Side-chain swaps in an antibody against a SnoaL-like protein

The target was a SnoaL-like domain-containing protein from Actinomycetes: MTQEELLAVANAYVECYNSDDLATMKTLMSEDVEVTHHNRGVHRIGRDIVFAGKEGAAAVIPDKHFRDRRRIVAFDDVVLIEHTWAATAKADMPGFAKAGESIELELCTVMTIQDGKIVKYDDYG

The starting antibody Fv, with heavy (HC) and light (LC) chains each numbered sequentially, was: VH: EVQLLESGGGLVQPGGSLRLSCAASGFPIEDYVMMWVRQAPGKGLEWVSGIAGGLGGTVYADSVKGRFTISRDNSKNTLYLQMNSLRAEDTAVYYCAYEDKYYPKANGFNIWGQGTMVTVSS VL: DIQMTQSPSTLSASVGDRVTITCRASQSVDEFLAWYQQKPGKAPKLLIYKASTLKSGVPSRFSGSGSGTEFTLTISSLQPDDFATYYCQQSYSSLTFGQGTKVEIK

Computed backbone of the complex, before any changes:
């Protein structure tokens, strides 16, 4: 894939995430996608499992979004994004947030993209 | 088939200790919210402790805080409840349960074990 | 911990009756409330989560409503299988249960 094609997939994912378009977001991930949030100890394999988790998250962090992108780089089959993730917790999230707490994470998001689909998604930060 | 099986209950004297186990099969416990709930004979349900998926943030009922410790061993797919400084009011059937979604508190606890009896008596 | 108070503690009813159980929280729990059914000698069974969402496989005669501090479980036409004890549970902060409501045959 070209760098332009890689960037298009990554940007489409962020747009779908921020607009809560789960249907389109599913089309951007492979069936066996591997998702890891390294600092929160989250690791999931499989699109169905990943999206069940996203559905559950909507109740507690309905305003979750990415913002303040500082960098996007495509190389080989990878896209790297430096940006902020933000949300407000509607209920306690033990080990992560108290009810009513505003959360900001400074993230490096790394997407591995093959055949137009995200096959690996890693968040650092 | 998803199953939870509690074990480790029994008779113990006041001030004693006991460790309960909850062996899980059919799913990896590391991604799920799990809890311990107890029920004294003829009484209602009382939440005891919970543990979140991932790095495992823990929460305890006020009645057990400082005496009980929830933990899990992902390699054995087993949840534990370490109970110290036991009192007569800790006498109950202890259930483990899990929520079938990654983030806590969204979908209720839909899978329960059969329970293990703990009796604290002189 | 958030205190959950159910009303009534015990309810006598006949098959076909409409049954209403209330649950009140000591502070707002938003929509983070679940309802469980328990029969003697059995583990609890989830009926409703997120205040009003019916768990798959639960009969449609069960419904839930409310948010904030006051919640209701309704059984529109009581069936023989519905004689049990019902518990609410909040998951806003901690995971505390109500004291239970026993539904008995009249």

All structures and binding outcomes here were predicted by computer, and none was measured in an experiment.

The first candidate combined HC Y103G, HC N107M and LC F32L. HC Tyr103 had hydrogen-bonded to target Arg40 and rested on Met93, HC Asn107 had no steady partner, and LC Phe32 had covered target Ala59, Val60, Lys90 and Ala91. The result was a predicted loss, with no reliable pose. Removing two aromatic rings probably cost too much contact surface.

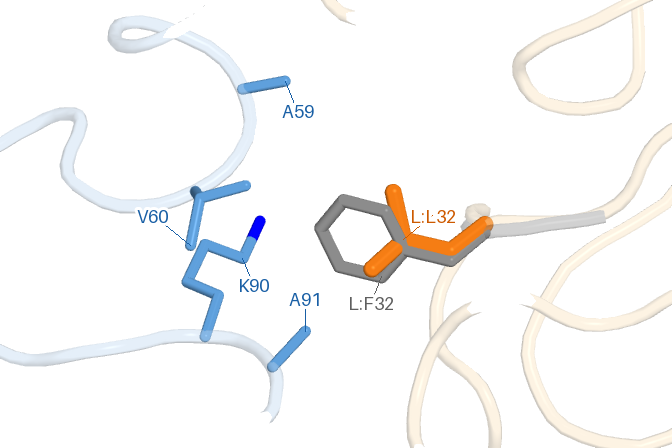
LC F32L is overlaid on the parent's pose, with the old side chain gray, the new one orange, and target Ala59, Val60, Lys90 and Ala91 blue. Only one of the repeated predictions is pictured each time, with dashes for its possible hydrogen bonds; the text counts only contacts that most of the models share.

HC Y103E and LC D30E came next, replacing the same tyrosine and lengthening an aspartate that formed a salt bridge with target Lys90. This candidate was expected to be a weaker binder. Its placement was uncertain, but a carboxylate may have been a poor substitute for a ring beside target Met93.

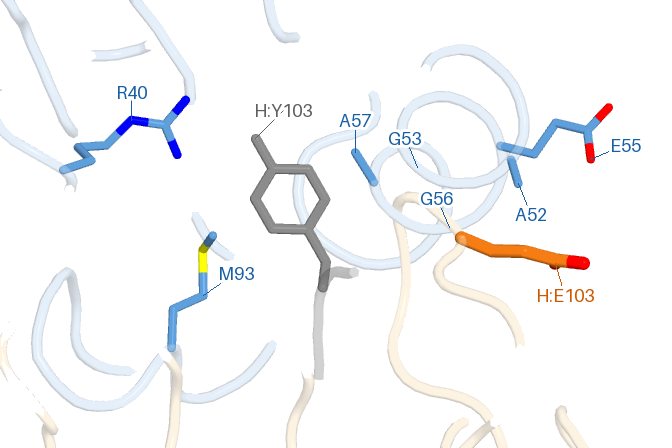
HC Y103E is overlaid on the parent's pose near target Arg40, Glu55 and Met93.

HC G54S was paired with LC Y92M. The glycine had grazed target Arg40 and Gly41, while the tyrosine lay against target Lys90, Ala91 and Ala99 and shared a backbone hydrogen bond with Asp92. A predicted loss followed. Without a dependable pose, neither swap could be singled out.

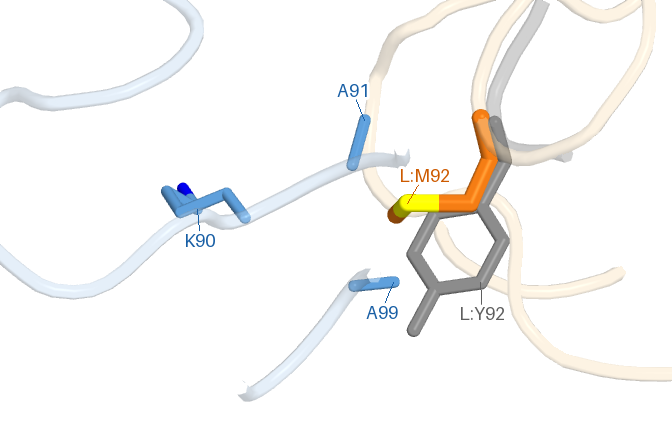
LC Y92M is set on the parent's pose beside target Lys90, Ala91 and Ala99.

Another candidate carried HC Y102D, HC A106P and LC Y92K. Besides LC Tyr92, it replaced a ring lying on target Val42 and Arg44 and an alanine skimming target Gly56 and Ala59. Binding was expected to be weaker, so the starting design remained the parent. No trustworthy pose emerged; losing the HC ring or constraining its loop with proline may have been responsible.

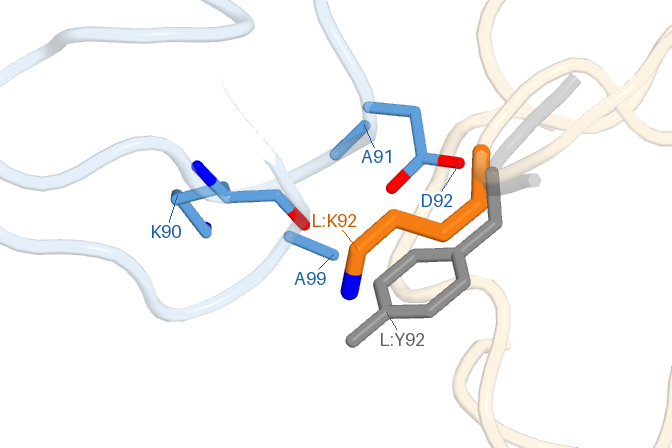
LC Y92K is superimposed on the parent's pose by target Lys90, Ala91, Asp92 and Ala99.

LC Y92K was then combined with HC A52G and HC K105P. HC Ala52 had brushed target Pro94, and HC Lys105 had leaned on target Asp92 and hydrogen-bonded to its backbone. The predicted gain was large, and this candidate became the parent. HC Pro105 settled on target Val60 and Ala91, while HC Gly52 still brushed target Pro94. LC Lys92 kept the contact with target Ala91 and the backbone bond to Asp92. LC Ser94 replaced LC Ser93 as a hydrogen-bond partner of target Asp92, and the LC Asp30 salt bridge disappeared. Proline plausibly suited the nonpolar patch and stiffened CDR-H3, although no swap was tested alone.

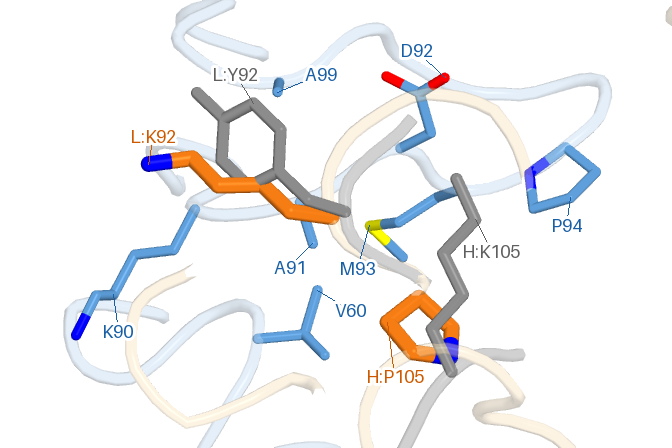
LC Y92K and HC K105P appear with target Val60, Ala91 and Asp92.

The next swaps were HC G52Y, HC G53R and LC S94N. The glycines had lightly touched target Pro94 and Arg40, respectively, and the serine had made a backbone hydrogen bond to target Asp92. This candidate was expected to be a much weaker binder. HC Tyr52 reached target Pro94, but HC Arg53 found no stable partner, LC Asn94 lost the bond, and HC Pro105 left its patch. Added bulk in CDR-H2 probably shifted the neighbouring loops.

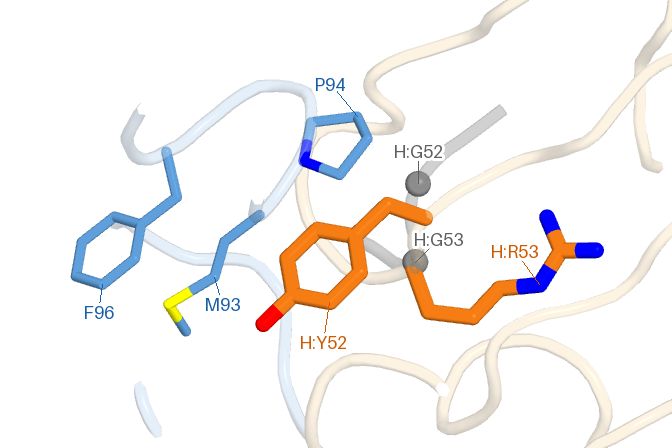
HC G52Y and G53R are drawn with target Met93, Pro94 and Phe96.

HC D31H, K101N and Y103F were tried together. In the parent, HC Asp31 had skimmed target Gly41 through Arg44, HC Lys101 had grazed target Ala52 and Gly53, and HC Tyr103 had lain across target Gly53, Gly56, Ala57 and Val60. A predicted gain made this the new parent. HC His31 fitted against target Gly41 and His43, hydrogen-bonded to the Gly41 backbone and used its own backbone to bond with Arg44. HC Phe103 met target Arg40, Ala57, Ile61, Met93 and Phe96, whereas HC Asn101 made only glancing contacts. HC Leu55 moved its backbone bond from target Arg40 to Asn39. The histidine's bonds along the target strand and a hydroxyl-free ring in largely nonpolar surroundings could both have helped.

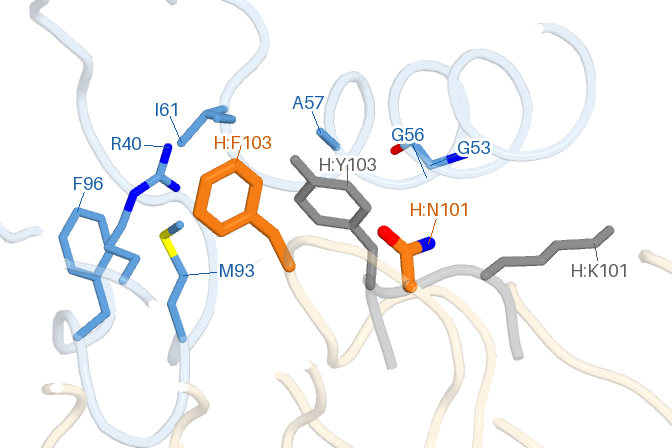
HC Y103F and K101N are shown among target Arg40, Ala57, Ile61, Met93 and Phe96.

HC G52E came with LC S91R and LC S94Y. HC Gly52 had sat at the edge of target Pro94 and Gly95, LC Ser91 had grazed target Ala91 and Asp92, and LC Ser94 still held its backbone bond. A large loss was predicted, and the pose was unresolved. Three bigger side chains may have crowded this target loop.

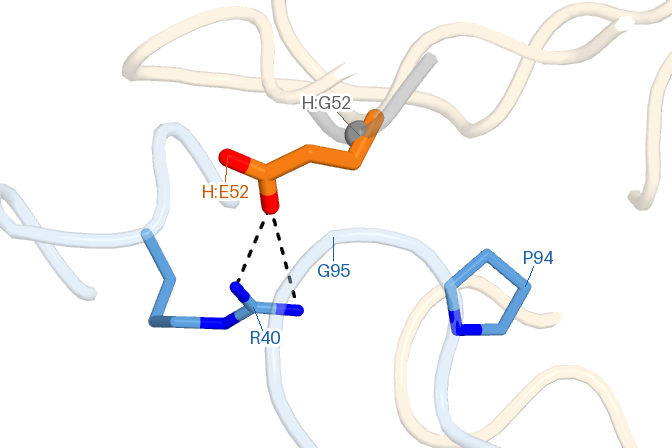
HC G52E is pictured near target Arg40, Pro94 and Gly95.

HC G56L and N107L introduced two leucines. The glycine had only just reached target Asn39 and Gly95, and the asparagine had brushed target Gly56. Expected to be a stronger binder, this candidate took over as parent. HC Leu56 lay against target Arg40 and Phe96, HC Leu107 covered target Gly56, and HC Val33 gained contact with target Pro94. The pair likely helped by filling loosely occupied space with nonpolar surface.

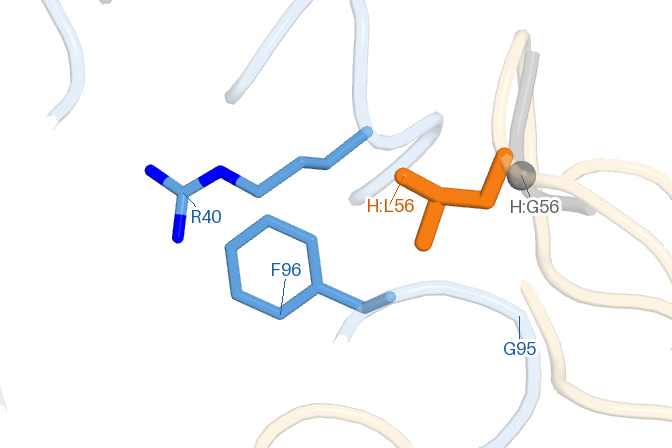
HC G56L is shown beside target Arg40, Gly95 and Phe96.

HC H31L and A106F replaced the histidine bonded to target Gly41 and Arg44 and an alanine now grazing target Pro94. They brought a large predicted loss. HC Phe106 pressed on target Pro94, but HC Leu31 kept neither hydrogen bond, and HC Tyr32 came off target Arg44. Extra nonpolar contact apparently could not make up for the polar attachment to the strand.

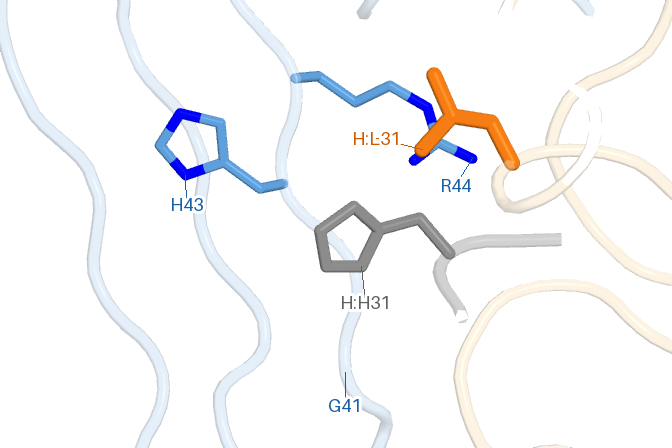
HC H31L appears with target Gly41, His43 and Arg44.

HC F103L was combined with HC P105Q. By now the phenylalanine touched target Arg40, Arg44, Ala57 and Met93 only lightly, while the proline rested on target Val60. Much weaker binding was expected. HC Leu103 merely skimmed target Gly53 and Ala57, HC Gln105 grazed target Pro94, and HC Tyr102 lost target Val42. The ring and the proline may have been shaping CDR-H3 as well as making contacts.

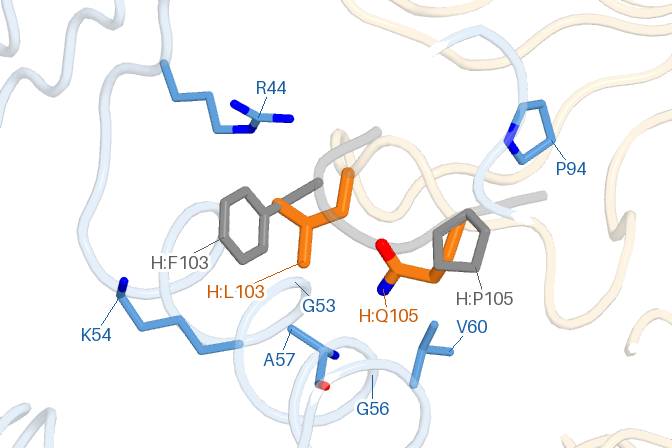
HC F103L and P105Q are drawn with target Gly53, Ala57, Val60 and Pro94.

HC M35L and G54R altered a methionine lying on target Pro94 and a glycine skirting target Asn39, Arg40 and Gly41. The predicted loss was large. HC Arg54 bonded to the backbone of target His38 and Gly41, but HC Leu35 made no lasting contact and HC Leu55 lost its bond to target Asn39. The new hydrogen bonds seemingly did not repay the disturbance to existing contacts.

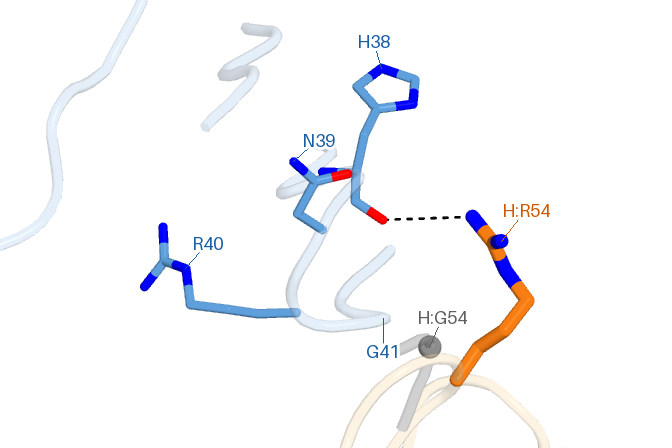
HC G54R is shown along target His38, Asn39, Arg40 and Gly41.

HC L55H, LC E31D and LC K92R formed another candidate. HC Leu55 had contacted target Asn39 and bonded to its backbone, LC Glu31 had brushed target Ala59, and LC Lys92 had held target Ala91 and Asp92. It was expected to be a weaker binder. LC Arg92 preserved the lysine's contacts and LC Asp31 had no steady partner, while HC His55 stayed on target Asn39 without the backbone bond. That missing bond was a plausible cause.

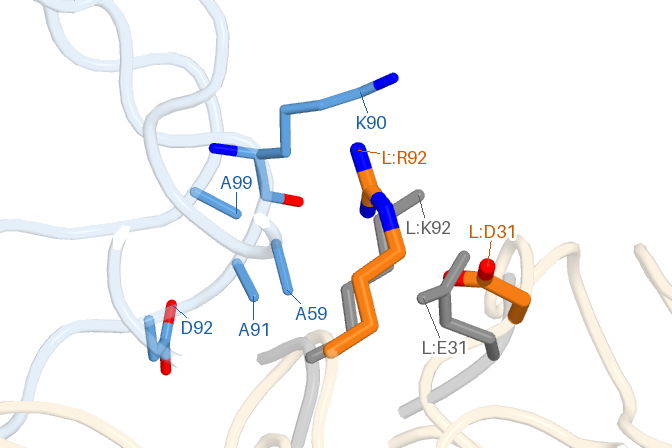
LC K92R and E31D appear near target Ala59, Ala91 and Asp92.

HC Y32F and G54L changed a tyrosine resting on target Arg44 and the glycine beside target Asn39 through Gly41. A large predicted loss resulted. HC Leu54 reached target Val42, but HC Phe32 only grazed target Ile49, HC His31 lost its bond to target Arg44, and HC Val33 left target Pro94. New polar contacts formed on the LC side, suggesting that the antibody had shifted, perhaps to accommodate the leucine.

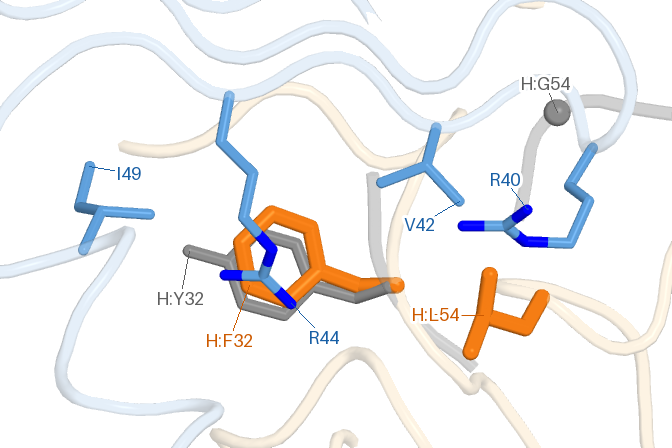
HC G54L and Y32F are shown with target Arg40, Val42, Arg44 and Ile49, with the parent overlaid on the candidate's pose.

HC P104E and L107I replaced a proline skimming target Gly56 and Ala57 and the leucine covering target Gly56. This candidate was expected to be a far weaker binder. It could not be placed reliably, so contacts offered no explanation, though a looser loop or a negative charge near target Glu55 might have contributed.

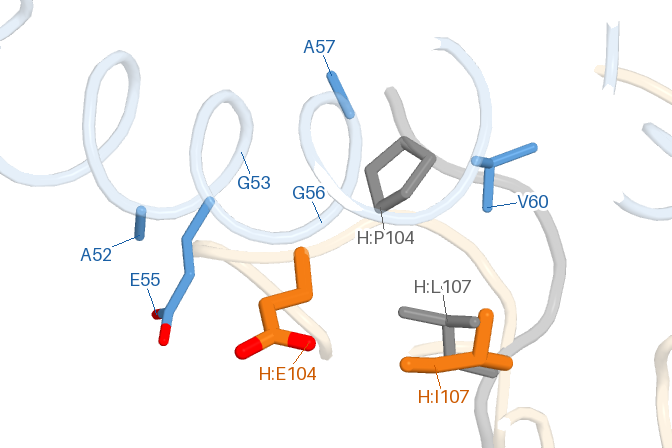
HC P104E and L107I are overlaid on the parent's pose by target Glu55, Gly56 and Ala57.

The best design overall carried HC D31H, A52G, G56L, K101N, Y103F, K105P and N107L with LC Y92K, for a large predicted gain over the start and a confidently modelled interface: VH: EVQLLESGGGLVQPGGSLRLSCAASGFPIEHYVMMWVRQAPGKGLEWVSGIGGGLLGTVYADSVKGRFTISRDNSKNTLYLQMNSLRAEDTAVYYCAYEDNYFPPALGFNIWGQGTMVTVSS VL: DIQMTQSPSTLSASVGDRVTITCRASQSVDEFLAWYQQKPGKAPKLLIYKASTLKSGVPSRFSGSGSGTEFTLTISSLQPDDFATYYCQQSKSSLTFGQGTKVEIK

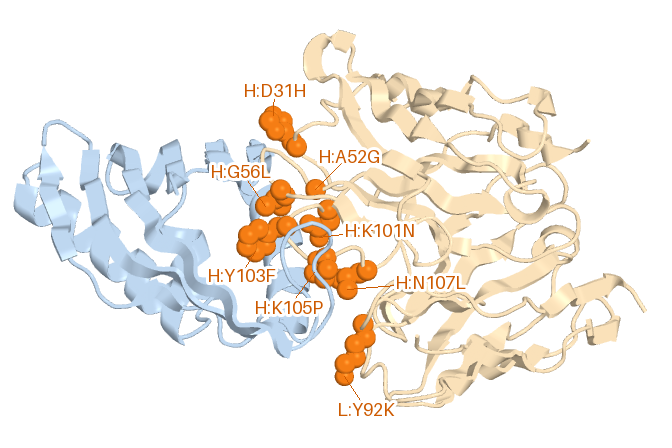
The whole complex shows the target in pale blue and the antibody in pale orange, with side chains changed from the start as orange spheres.

Because swaps always came in groups, preferences at single positions remained inferences. Along target Asn39 through Arg44, the predictions favored a hydrogen-bonding histidine at HC 31, tyrosines at HC 32 and 102, and the backbone bond from HC Leu55. Against the target helix around Gly56 to Val60, they favored nonpolar side chains: HC Pro105, HC Leu107 and LC Phe32, with HC Phe103 and Pro104 retained nearby and LC Lys50 pairing with target Glu55. The target loop from Ala91 to Phe96 suited backbone bonds from LC Lys92, LC Ser94 and HC Gly57, plus nonpolar contact from HC Val33, Met35, Leu56 and Val59. The predictions disfavored candidates that enlarged the glycines at HC 52 to 54, replaced LC Ser94, removed aromatic rings or prolines from CDR-H3, or gave up the hydrogen bonds of HC His31 and Leu55.